Side-chain edits in a nanobody directed at calA

The target is the secreted thaumatin-like protein calA from Aspergillaceae.

Target sequence: MLFNKIISLAATLATASALPFAPAPRSISGGVTLINNLSQDLYLWSVSGTASPMVTLPAGQSYQETWQINPTGGGISIKIGCSEDGSDVLQYEYTKVGDLLFWDMSSIDLSSGSPLVAAGFDVSIDDSSCDTVTCAPGDVNCSESYQYPDDHNTRACSSSAAYTLTLGTAN

Starting nanobody, numbered sequentially along the chain: EVQLVESGGGLVQPGRSLTLSCAASGFLSYINIVGWYRQAPGKQRELVAAIGNGRAYYADSVKGRFTISRDNAKNSIYLQMNSLRPEDTALYYCAALRYREPGAQYWGQGTQVTVSS

Predicted structure:
Amino acid sequence: MLFNKIISLAATLATASALPFAPAPRSISGGVTLINNLSQDLYLWSVSGTASPMVTLPAGQSYQETWQINPTGGGISIKIGCSEDGSDVLQYEYTKVGDLLFWDMSSIDLSSGSPLVAAGFDVSIDDSSCDTVTCAPGDVNCSESYQYPDDHNTRACSSSAAYTLTLGTAN
Amino acid sequence: EVQLVESGGGLVQPGRSLTLSCAASGFLSYINIVGWYRQAPGKQRELVAAIGNGRAYYADSVKGRFTISRDNAKNSIYLQMNSLRPEDTALYYCAALRYREPGAQYWGQGTQVTVSS
């Protein structure tokens, strides 16, 4: 489990042009890269049949996960919070089924006052045939992320593609 | 609190067709991803087909022969099985693969499909 969750190491978080220790995150085929473009730490839990240990994702850093299989037969939720208590989270949810990845963003457990709402987020994919998600900064009711359980925001695309979740949309 | 009930299984000859049905109680529009699994005697349960957001996946062994579909108005999920083979013999389960509460799945009780001459 832990070996599939890699945080790209960088020596410093830059507020200016790129530094030698903060290269652009490399995409990973058959996985997702989470990029923290906020100015604060984020906290991650990859939840399946068991939750992984909390991972701290410092501002300007990235986290990578190859697709995992939930041993109980469900999907995986990567929960992303602005605090270590894990109660106010944005979720990247996925289920790998052969050569397809079913995935969504979910804001159901995310408060309207979260820095993640203020910062916005998007999902891009290195396969142009795939649907994407864009939630603008400050959009408390983004229609592209689950707000209610009966929304229809699940997407599917190649499980071989490289997915990128950018937290804090690029300026 | 989703209940799933499968029907439509039975004994059929090779090359024939069956349609499996899965009736969901109350909340099919609430279910993100639905699928059909099967378990043959002595084997692990395997995913046969899944559908979410209008996209479908099929195991290689059933591609071109099976079709999954979903009818939210009838609160039902279907598996059309054509050109059945003896190796399709299994207990078939309807499942909600991706529930909004992480780690949860809903399963039906299963319907038996037996393909033999």
């Amino acid at each position: 489990m832990l070996f599939n969750k890699i945080i790209s190491l960088a020596a410093t978080l830059a507020t200016a042009s790129a530094l030698p220790f903060a290269p652009a995150p490399r995409s990973i085929s058959g996985g997702v890269t989470l990029i923290n473009n906020l100015s604060q730490d984020l906290y991650l839990w990859s939840v399946s049949g068991t939750a992984s240990p909390m991972v701290t994702l410092p501002a300007g850093q990235s986290y990578q996960e190859t697709w995992q299989i939930n041993p109980t037969g469900g999907g995986i939720s990567i929960k992303i919070g602005c605090s270590e208590d894990g109660s106010d989270v944005l979720q990247y949810e996925y289920t790998k089924v052969g050569d397809l990845l079913f995935w969504d963003m979910s804001s159901i457990d995310l408060s309207s006052g979260s820095p993640l709402v203020a910062a916005g987020f998007d999902v891009s994919i290195d396969d142009s045939s795939c649907d994407t998600v864009t939630c603008a900064p400050g959009d408390v009711n983004c229609s592209e992320s689950y707000q209610y359980p009966d929304d229809h925001n699940t997407r599917a695309c190649s499980s071989s593609a490289a997915y990128t979740l950018t937290l804090g949309t690029a300026n | 609190e989703v209940q799933l009930v499968e029907s439509g299984g039975g004994l059929v000859q090779p090359g024939r067709s069956l349609t499996l049905s899965c009736a969901a109680s109350g909340f099919l529009s609430y279910i993100n991803i639905v699928g059909w699994y099967r378990q043959a005697p002595g084997k692990q349960r395997e995913l046969v087909a899944a559908i979410g957001n209008g996209r479908a996946y099929y195991a290689d062994s059933v591609k071109g022969r099976f079709t999954i579909s979903r009818d939210n108005a009838k609160n039902s999920i279907y598996l059309q099985m054509n050109s059945l083979r003896p190796e399709d013999t299994a207990l078939y389960y309807c499942a909600a693969l991706r529930y909004r509460e992480p780690g949860a799945q809903y399963w039906g009780q299963g319907t038996q499909v037996t393909v033999s001459s």

All structures and binding outcomes here are computed rather than measured.

Round 1. One would expect the Ile33→Tyr/Gly52→Val/Arg98→Gln variant to bind more weakly than the starting design, which remains the baseline, the best design so far. Binder Ile33 rests against target Thr95 and Phe102, Gly52 grazes the same phenylalanine, and Arg98 has no stable partner. The variant cannot be placed reliably. Crowding near Phe102 is plausible, but no single edit can be blamed.

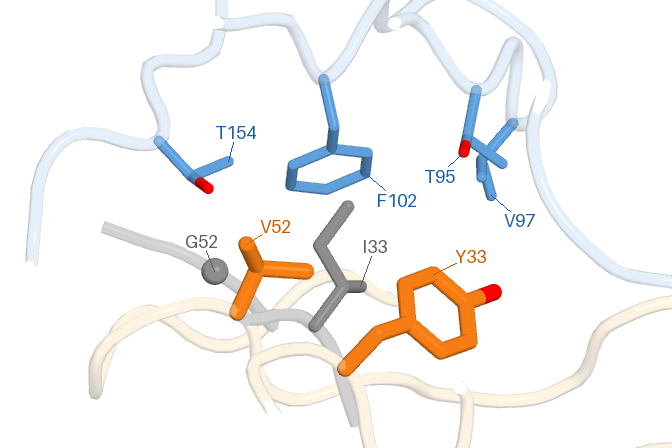
Gly52→Val and Ile33→Tyr near target Thr95 and Phe102, with old side chains gray, new ones orange and target residues blue. Here and below, any dashes link polar atoms that lie close in one sampled model; the text follows the consensus of the predictions, so the two can differ.

Round 2. As a variant of the baseline, Asn53→Leu/Tyr57→Leu/Arg98→Asn is predicted to be a weaker binder and is dropped. In CDR2, Asn53 hydrogen-bonds to the backbone of target Thr154, while Tyr57 covers target Val97, Gly98 and Leu100. Leucine offers neither a polar group nor a broad ring, so either loss could matter, although the resulting complex is uncertain.

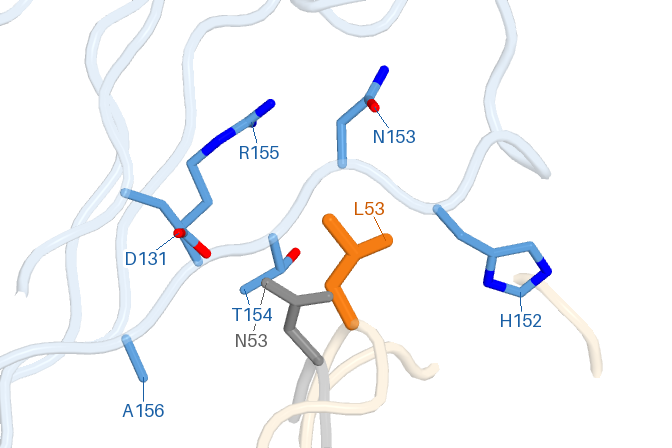
Asn53→Leu beside target His152, Thr154 and Ala156.

Round 3. For Ile51→Leu/Asn53→Gln/Ala56→Pro, the predicted effect on binding is unfavorable, and the baseline stands. Binder Ile51 and Ala56 only brush target Phe102 and Leu100, respectively. Glutamine may carry the amide beyond its hydrogen-bond partner, and proline may distort CDR2, but no dependable structure emerges to test either idea.

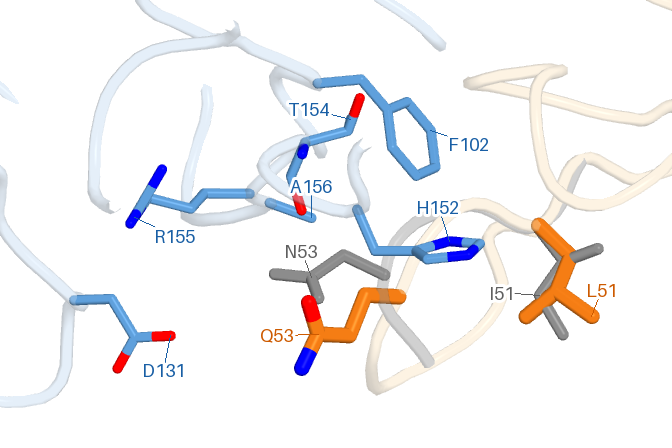
Asn53→Gln and Ile51→Leu, laid onto the earlier design's pose, near target Phe102 and Thr154.

Round 4. Upon Ser29→Tyr, the complex is predicted to form about as readily, and the edit is not kept. This CDR1 position trades a glancing contact with target Asp150 for a backbone hydrogen bond to target His152. Meanwhile, binder Gln105 loses its bond to the backbone of target Gly73, perhaps offsetting the gain.

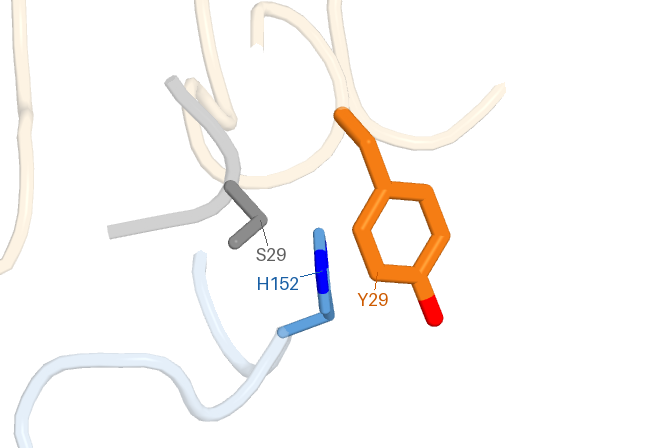
Ser29→Tyr beside target His152.

Round 5. If Gly52→Lys were made, binding would probably be compromised, so glycine stays. It lies close to target Phe102, where there may be little room for a long, charged side chain. The lysine variant has no well-defined placement.

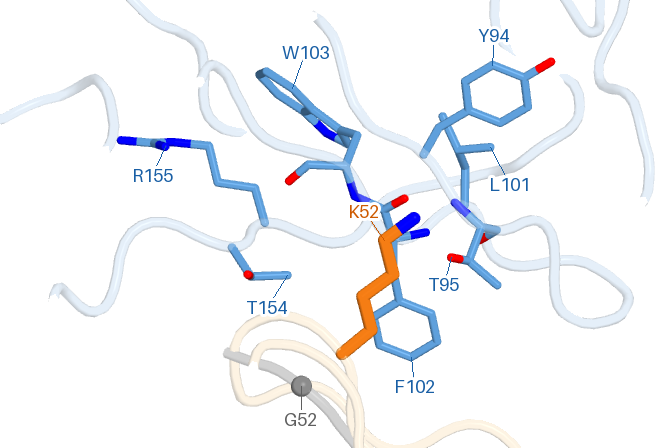
Gly52→Lys, laid onto the earlier design's pose, near target Phe102, Trp103 and Thr154.

Round 6. Set against the baseline, the Gly52→Arg variant shows inferior predicted binding and is discarded. Its position on the target is again unresolved. Together with the lysine and valine variants, it suggests that binder position 52 needs to stay small beside target Phe102.

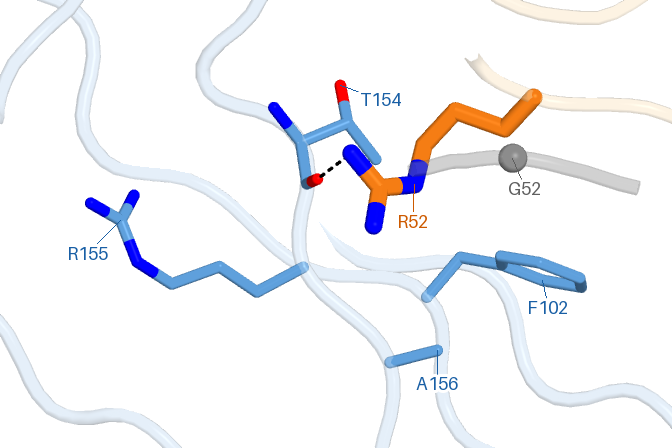
Gly52→Arg near target Phe102, Thr154 and Arg155.

Round 7. One would expect the Arg55→Val variant to bind more tightly than the baseline, which it replaces. Arginine lies against target Ala156 and hydrogen-bonds to its backbone, whereas valine hardly reaches it. However, binder Asn53 exchanges its packing on target Thr154 for a bond between their backbones, and also bonds to the backbone of target His152. The smaller, uncharged residue may let CDR2 settle more favorably.

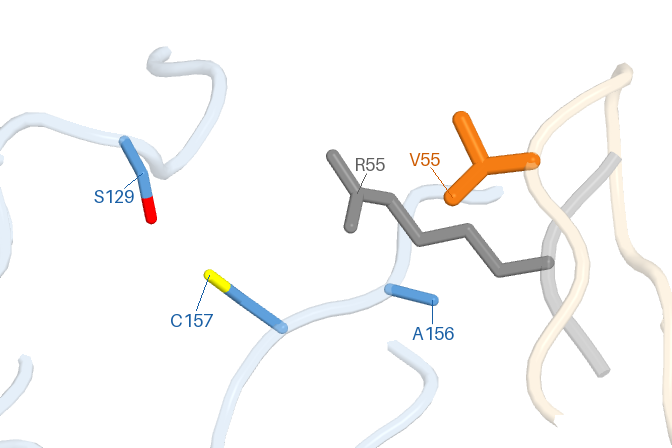
Arg55→Val beside target Ser129, Ala156 and Cys157.

Round 8. As a variant of this baseline, Ala50→Tyr/Tyr99→Gly/Arg100→Val is modelled as a far weaker binder and is set aside. Binder Ala50 meets target Phe102, and Arg100 meets target Ile108 and Pro149. Binder Tyr99 spans target Gly75, Glu93, Tyr94, Thr95 and Asp104 and hydrogen-bonds to the Phe102 backbone. Stripping surface from CDR3 while enlarging CDR2 could spoil the fit, though no reliable complex shows how.

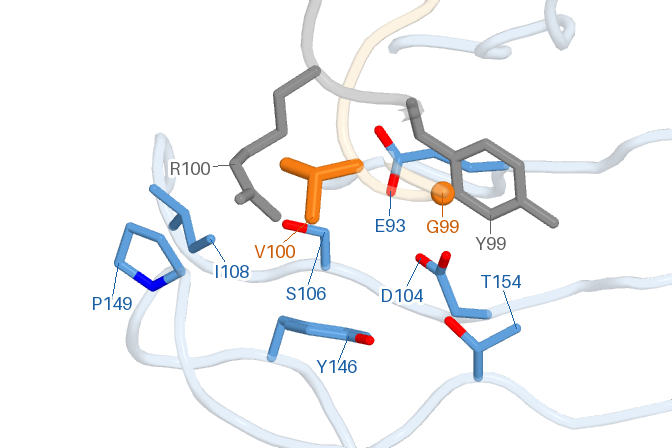
Tyr99→Gly and Arg100→Val near target Glu93, Asp104, Ile108 and Pro149.

Round 9. Gly103→Lys is evaluated for its effect on binding, and the computed verdict is roughly neutral. A bond between the glycine backbone and that of target Gly73 gives way to lysine packing against target Val47 and Ser77. The exchange appears even, and the baseline keeps glycine.

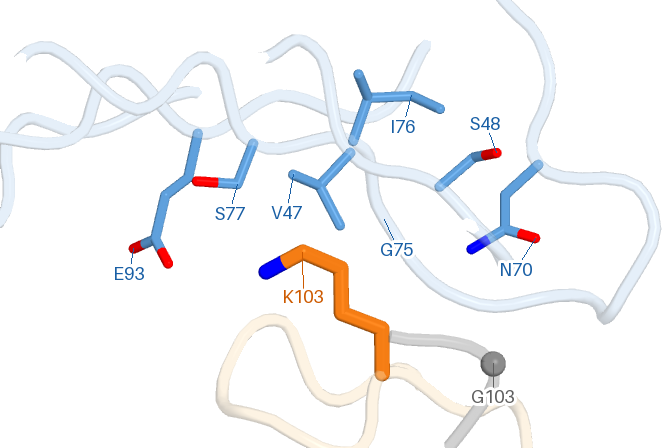
Gly103→Lys beside target Val47, Gly75 and Ser77.

Round 10. Upon Ile33→Asp, the complex is expected to form far less readily, so isoleucine is retained. It makes a hydrophobic contact with target Phe102. Although the variant's geometry is uncertain, burying a carboxylate against that ring would probably carry a heavy cost in lost hydration.

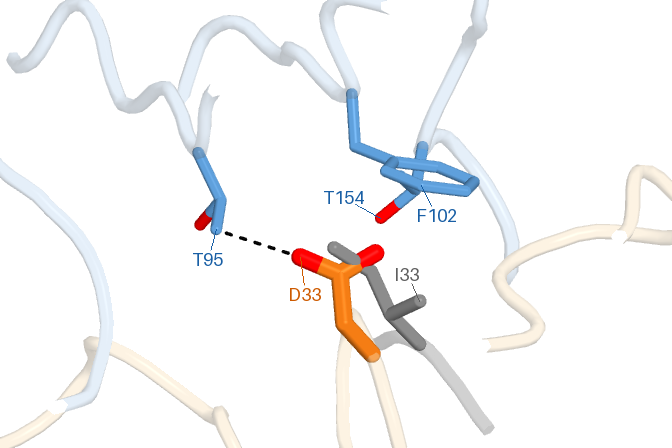
Ile33→Asp near target Thr95, Phe102 and Thr154.

Round 11. With Tyr57→Leu alone, binding is predicted to suffer, and the baseline holds. The tyrosine in this baseline lies across target Leu100, Ala156 and Cys157, while the leucine variant finds no convincing arrangement. Hydrophobic character by itself seems insufficient here, which may partly account for round 2.

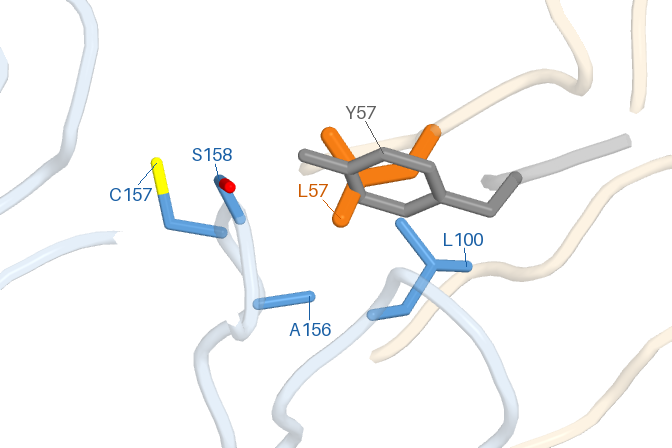
Tyr57→Leu beside target Leu100, Ala156 and Cys157.

Round 12. Compared with the baseline, the Ala50→Tyr variant has inferior computed binding and is not adopted. Alanine's methyl group already reaches target Phe102, so a ring may overfill the space, though the variant cannot be positioned with confidence. The loss is smaller than in round 8, suggesting that the CDR3 edits added harm there.

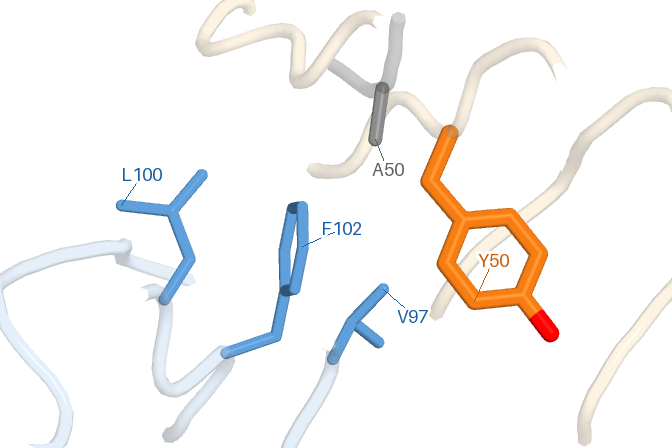
Ala50→Tyr near target Val97, Leu100 and Phe102.

Round 13. One would expect the Tyr57→Asn variant to bind more weakly than the baseline, so tyrosine stays. No trustworthy structure results, but a short amide is unlikely to cover target Leu100, Ala156 and Cys157 as the ring does. Since leucine also falls short, the ring's reach and flat surface seem to matter.

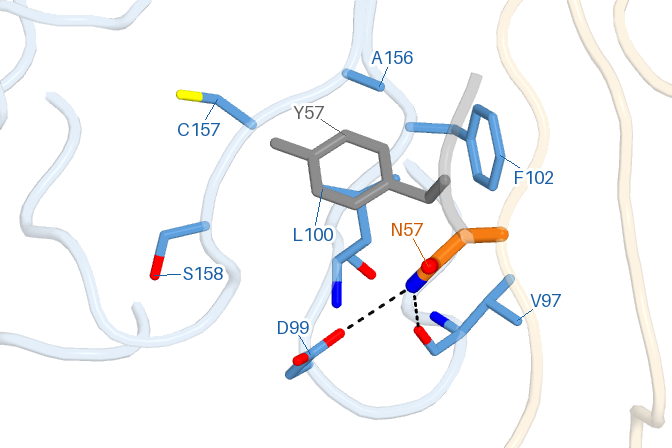
Tyr57→Asn among target Val97, Leu100, Ala156 and Cys157.

Round 14. As a variant of the baseline, Ile33→Met is a weaker predicted binder and is rejected. Methionine is hydrophobic too, but longer and more flexible, and its contacts cannot be established. Alongside the tyrosine and aspartate variants, this suggests that target Phe102 prefers a compact, nonpolar neighbor.

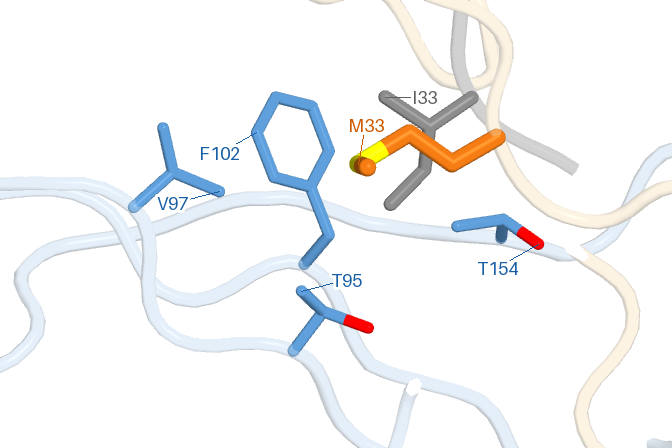
Ile33→Met near target Thr95, Val97 and Phe102.

Round 15. For Gln105→Met, the computed effect on binding is favorable, and the edit enters the baseline. Both side chains lie against target Gly73, whose exposed backbone may suit a flexible, nonpolar partner. Binder Tyr99 gains a hydrogen bond to target Thr95, but the local contacts do not explain the improvement.

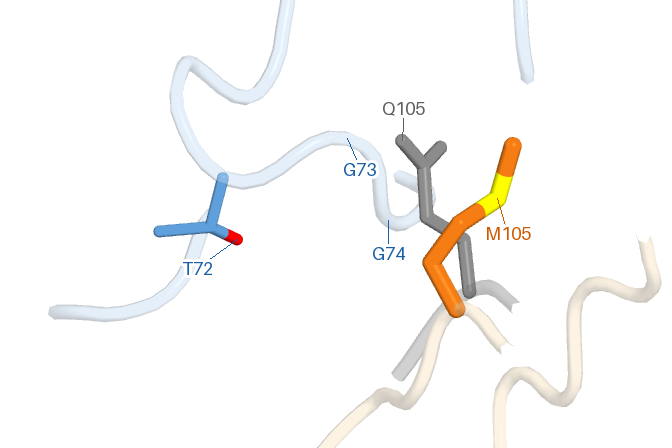
Gln105→Met beside target Thr72, Gly73 and Gly74.

Round 16. Upon Tyr99→Leu, the complex is predicted to form more readily, and leucine is carried forward. It preserves packing on target Glu93, Tyr94 and Thr95, giving up Gly75, Asp104 and the Thr95 hydrogen bond. Binder Asn32 now bonds to target Asp104 and touches Thr154, and binder Glu101 reaches target Lys79, although binder Ile33 leaves target Thr95. The smaller side chain may open Asp104 to a polar partner while retaining packing that glycine could not supply.

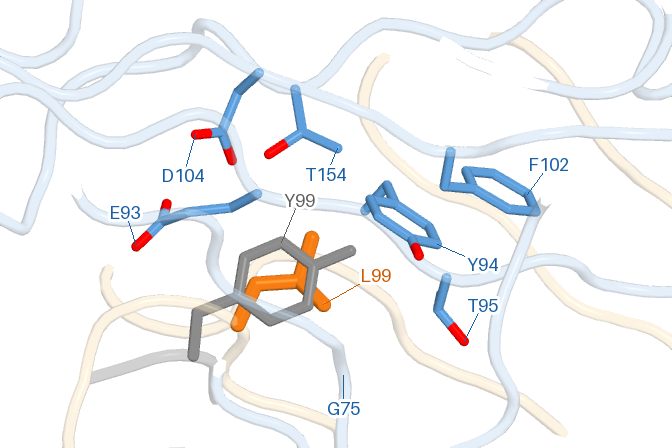
Tyr99→Leu near target Glu93, Tyr94, Thr95 and Asp104.

Round 17. If Ile33→Val/Ala104→Val/Met105→Gln were made, binding would be expected to improve, and this variant becomes the baseline. Binder Val33 keeps the contact with target Phe102, and Val104 skims target Gly73 and Gly74, where alanine had no lasting contact. The restored Gln105 still meets Gly73 and adds a hydrogen bond to the Gly74 backbone. Binder Asn53 gains packing on target Thr154, as does binder Pro102 on target Val47 and Ser48, while the contact with target Lys79 is lost. No edit can be credited alone, so glutamine is not shown to surpass methionine.

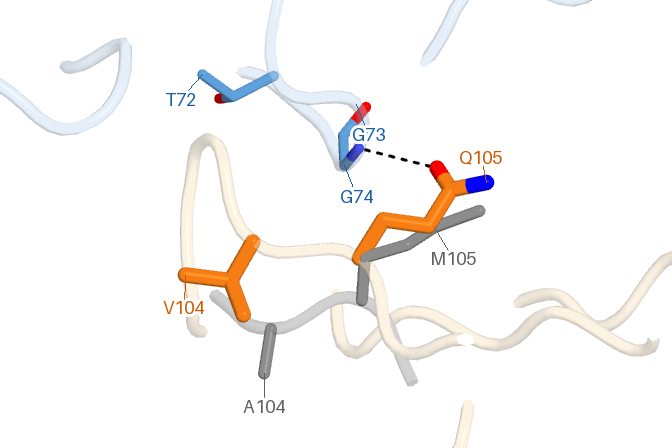
Met105→Gln and Ala104→Val beside target Thr72, Gly73 and Gly74.

The best design overall carries Ile33→Val/Arg55→Val/Tyr99→Leu/Ala104→Val and is predicted to bind far better than the start.

Final sequence: EVQLVESGGGLVQPGRSLTLSCAASGFLSYINVVGWYRQAPGKQRELVAAIGNGVAYYADSVKGRFTISRDNAKNSIYLQMNSLRPEDTALYYCAALRLREPGVQYWGQGTQVTVSS

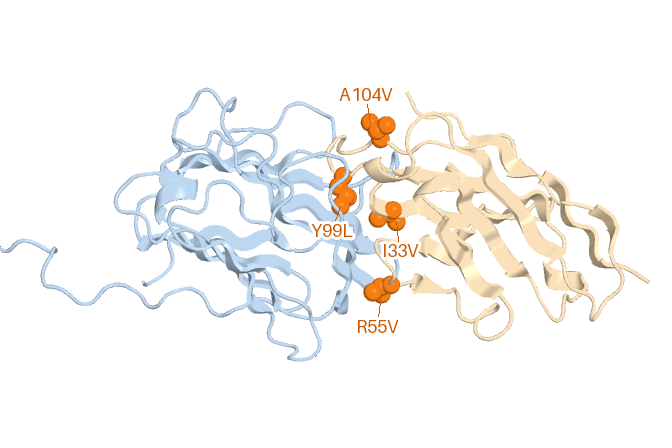
The whole final complex, with the target pale blue, the binder pale orange and side chains that differ from the start as orange spheres.

The predictions favor a close, nonpolar fit around target Phe102, supplied by valine or isoleucine at binder position 33, alanine at 50 and glycine at 52. They also favor tyrosine at 57 over target Val97 and Leu100, valine rather than arginine at 55 beside target Ala156, and leucine at 99 along the target strand from Glu93 to Thr95.

Polar contacts surround this modelled core. Binder Asn32 hydrogen-bonds to target Asp104, Tyr146 and Thr154, binder Asn53 bonds to the backbone of target His152, and binder Arg100 forms a salt bridge with target Asp109, though none of the three is edited alone. Binder Gly103 and Gln105 engage the target's glycine-rich loop, which tolerates lysine and methionine in their respective places. The predictions argue against bulk at 50 or 52, a charged or long side chain at 33, loss of the ring at 57, and sharply trimming 99 and 100 together.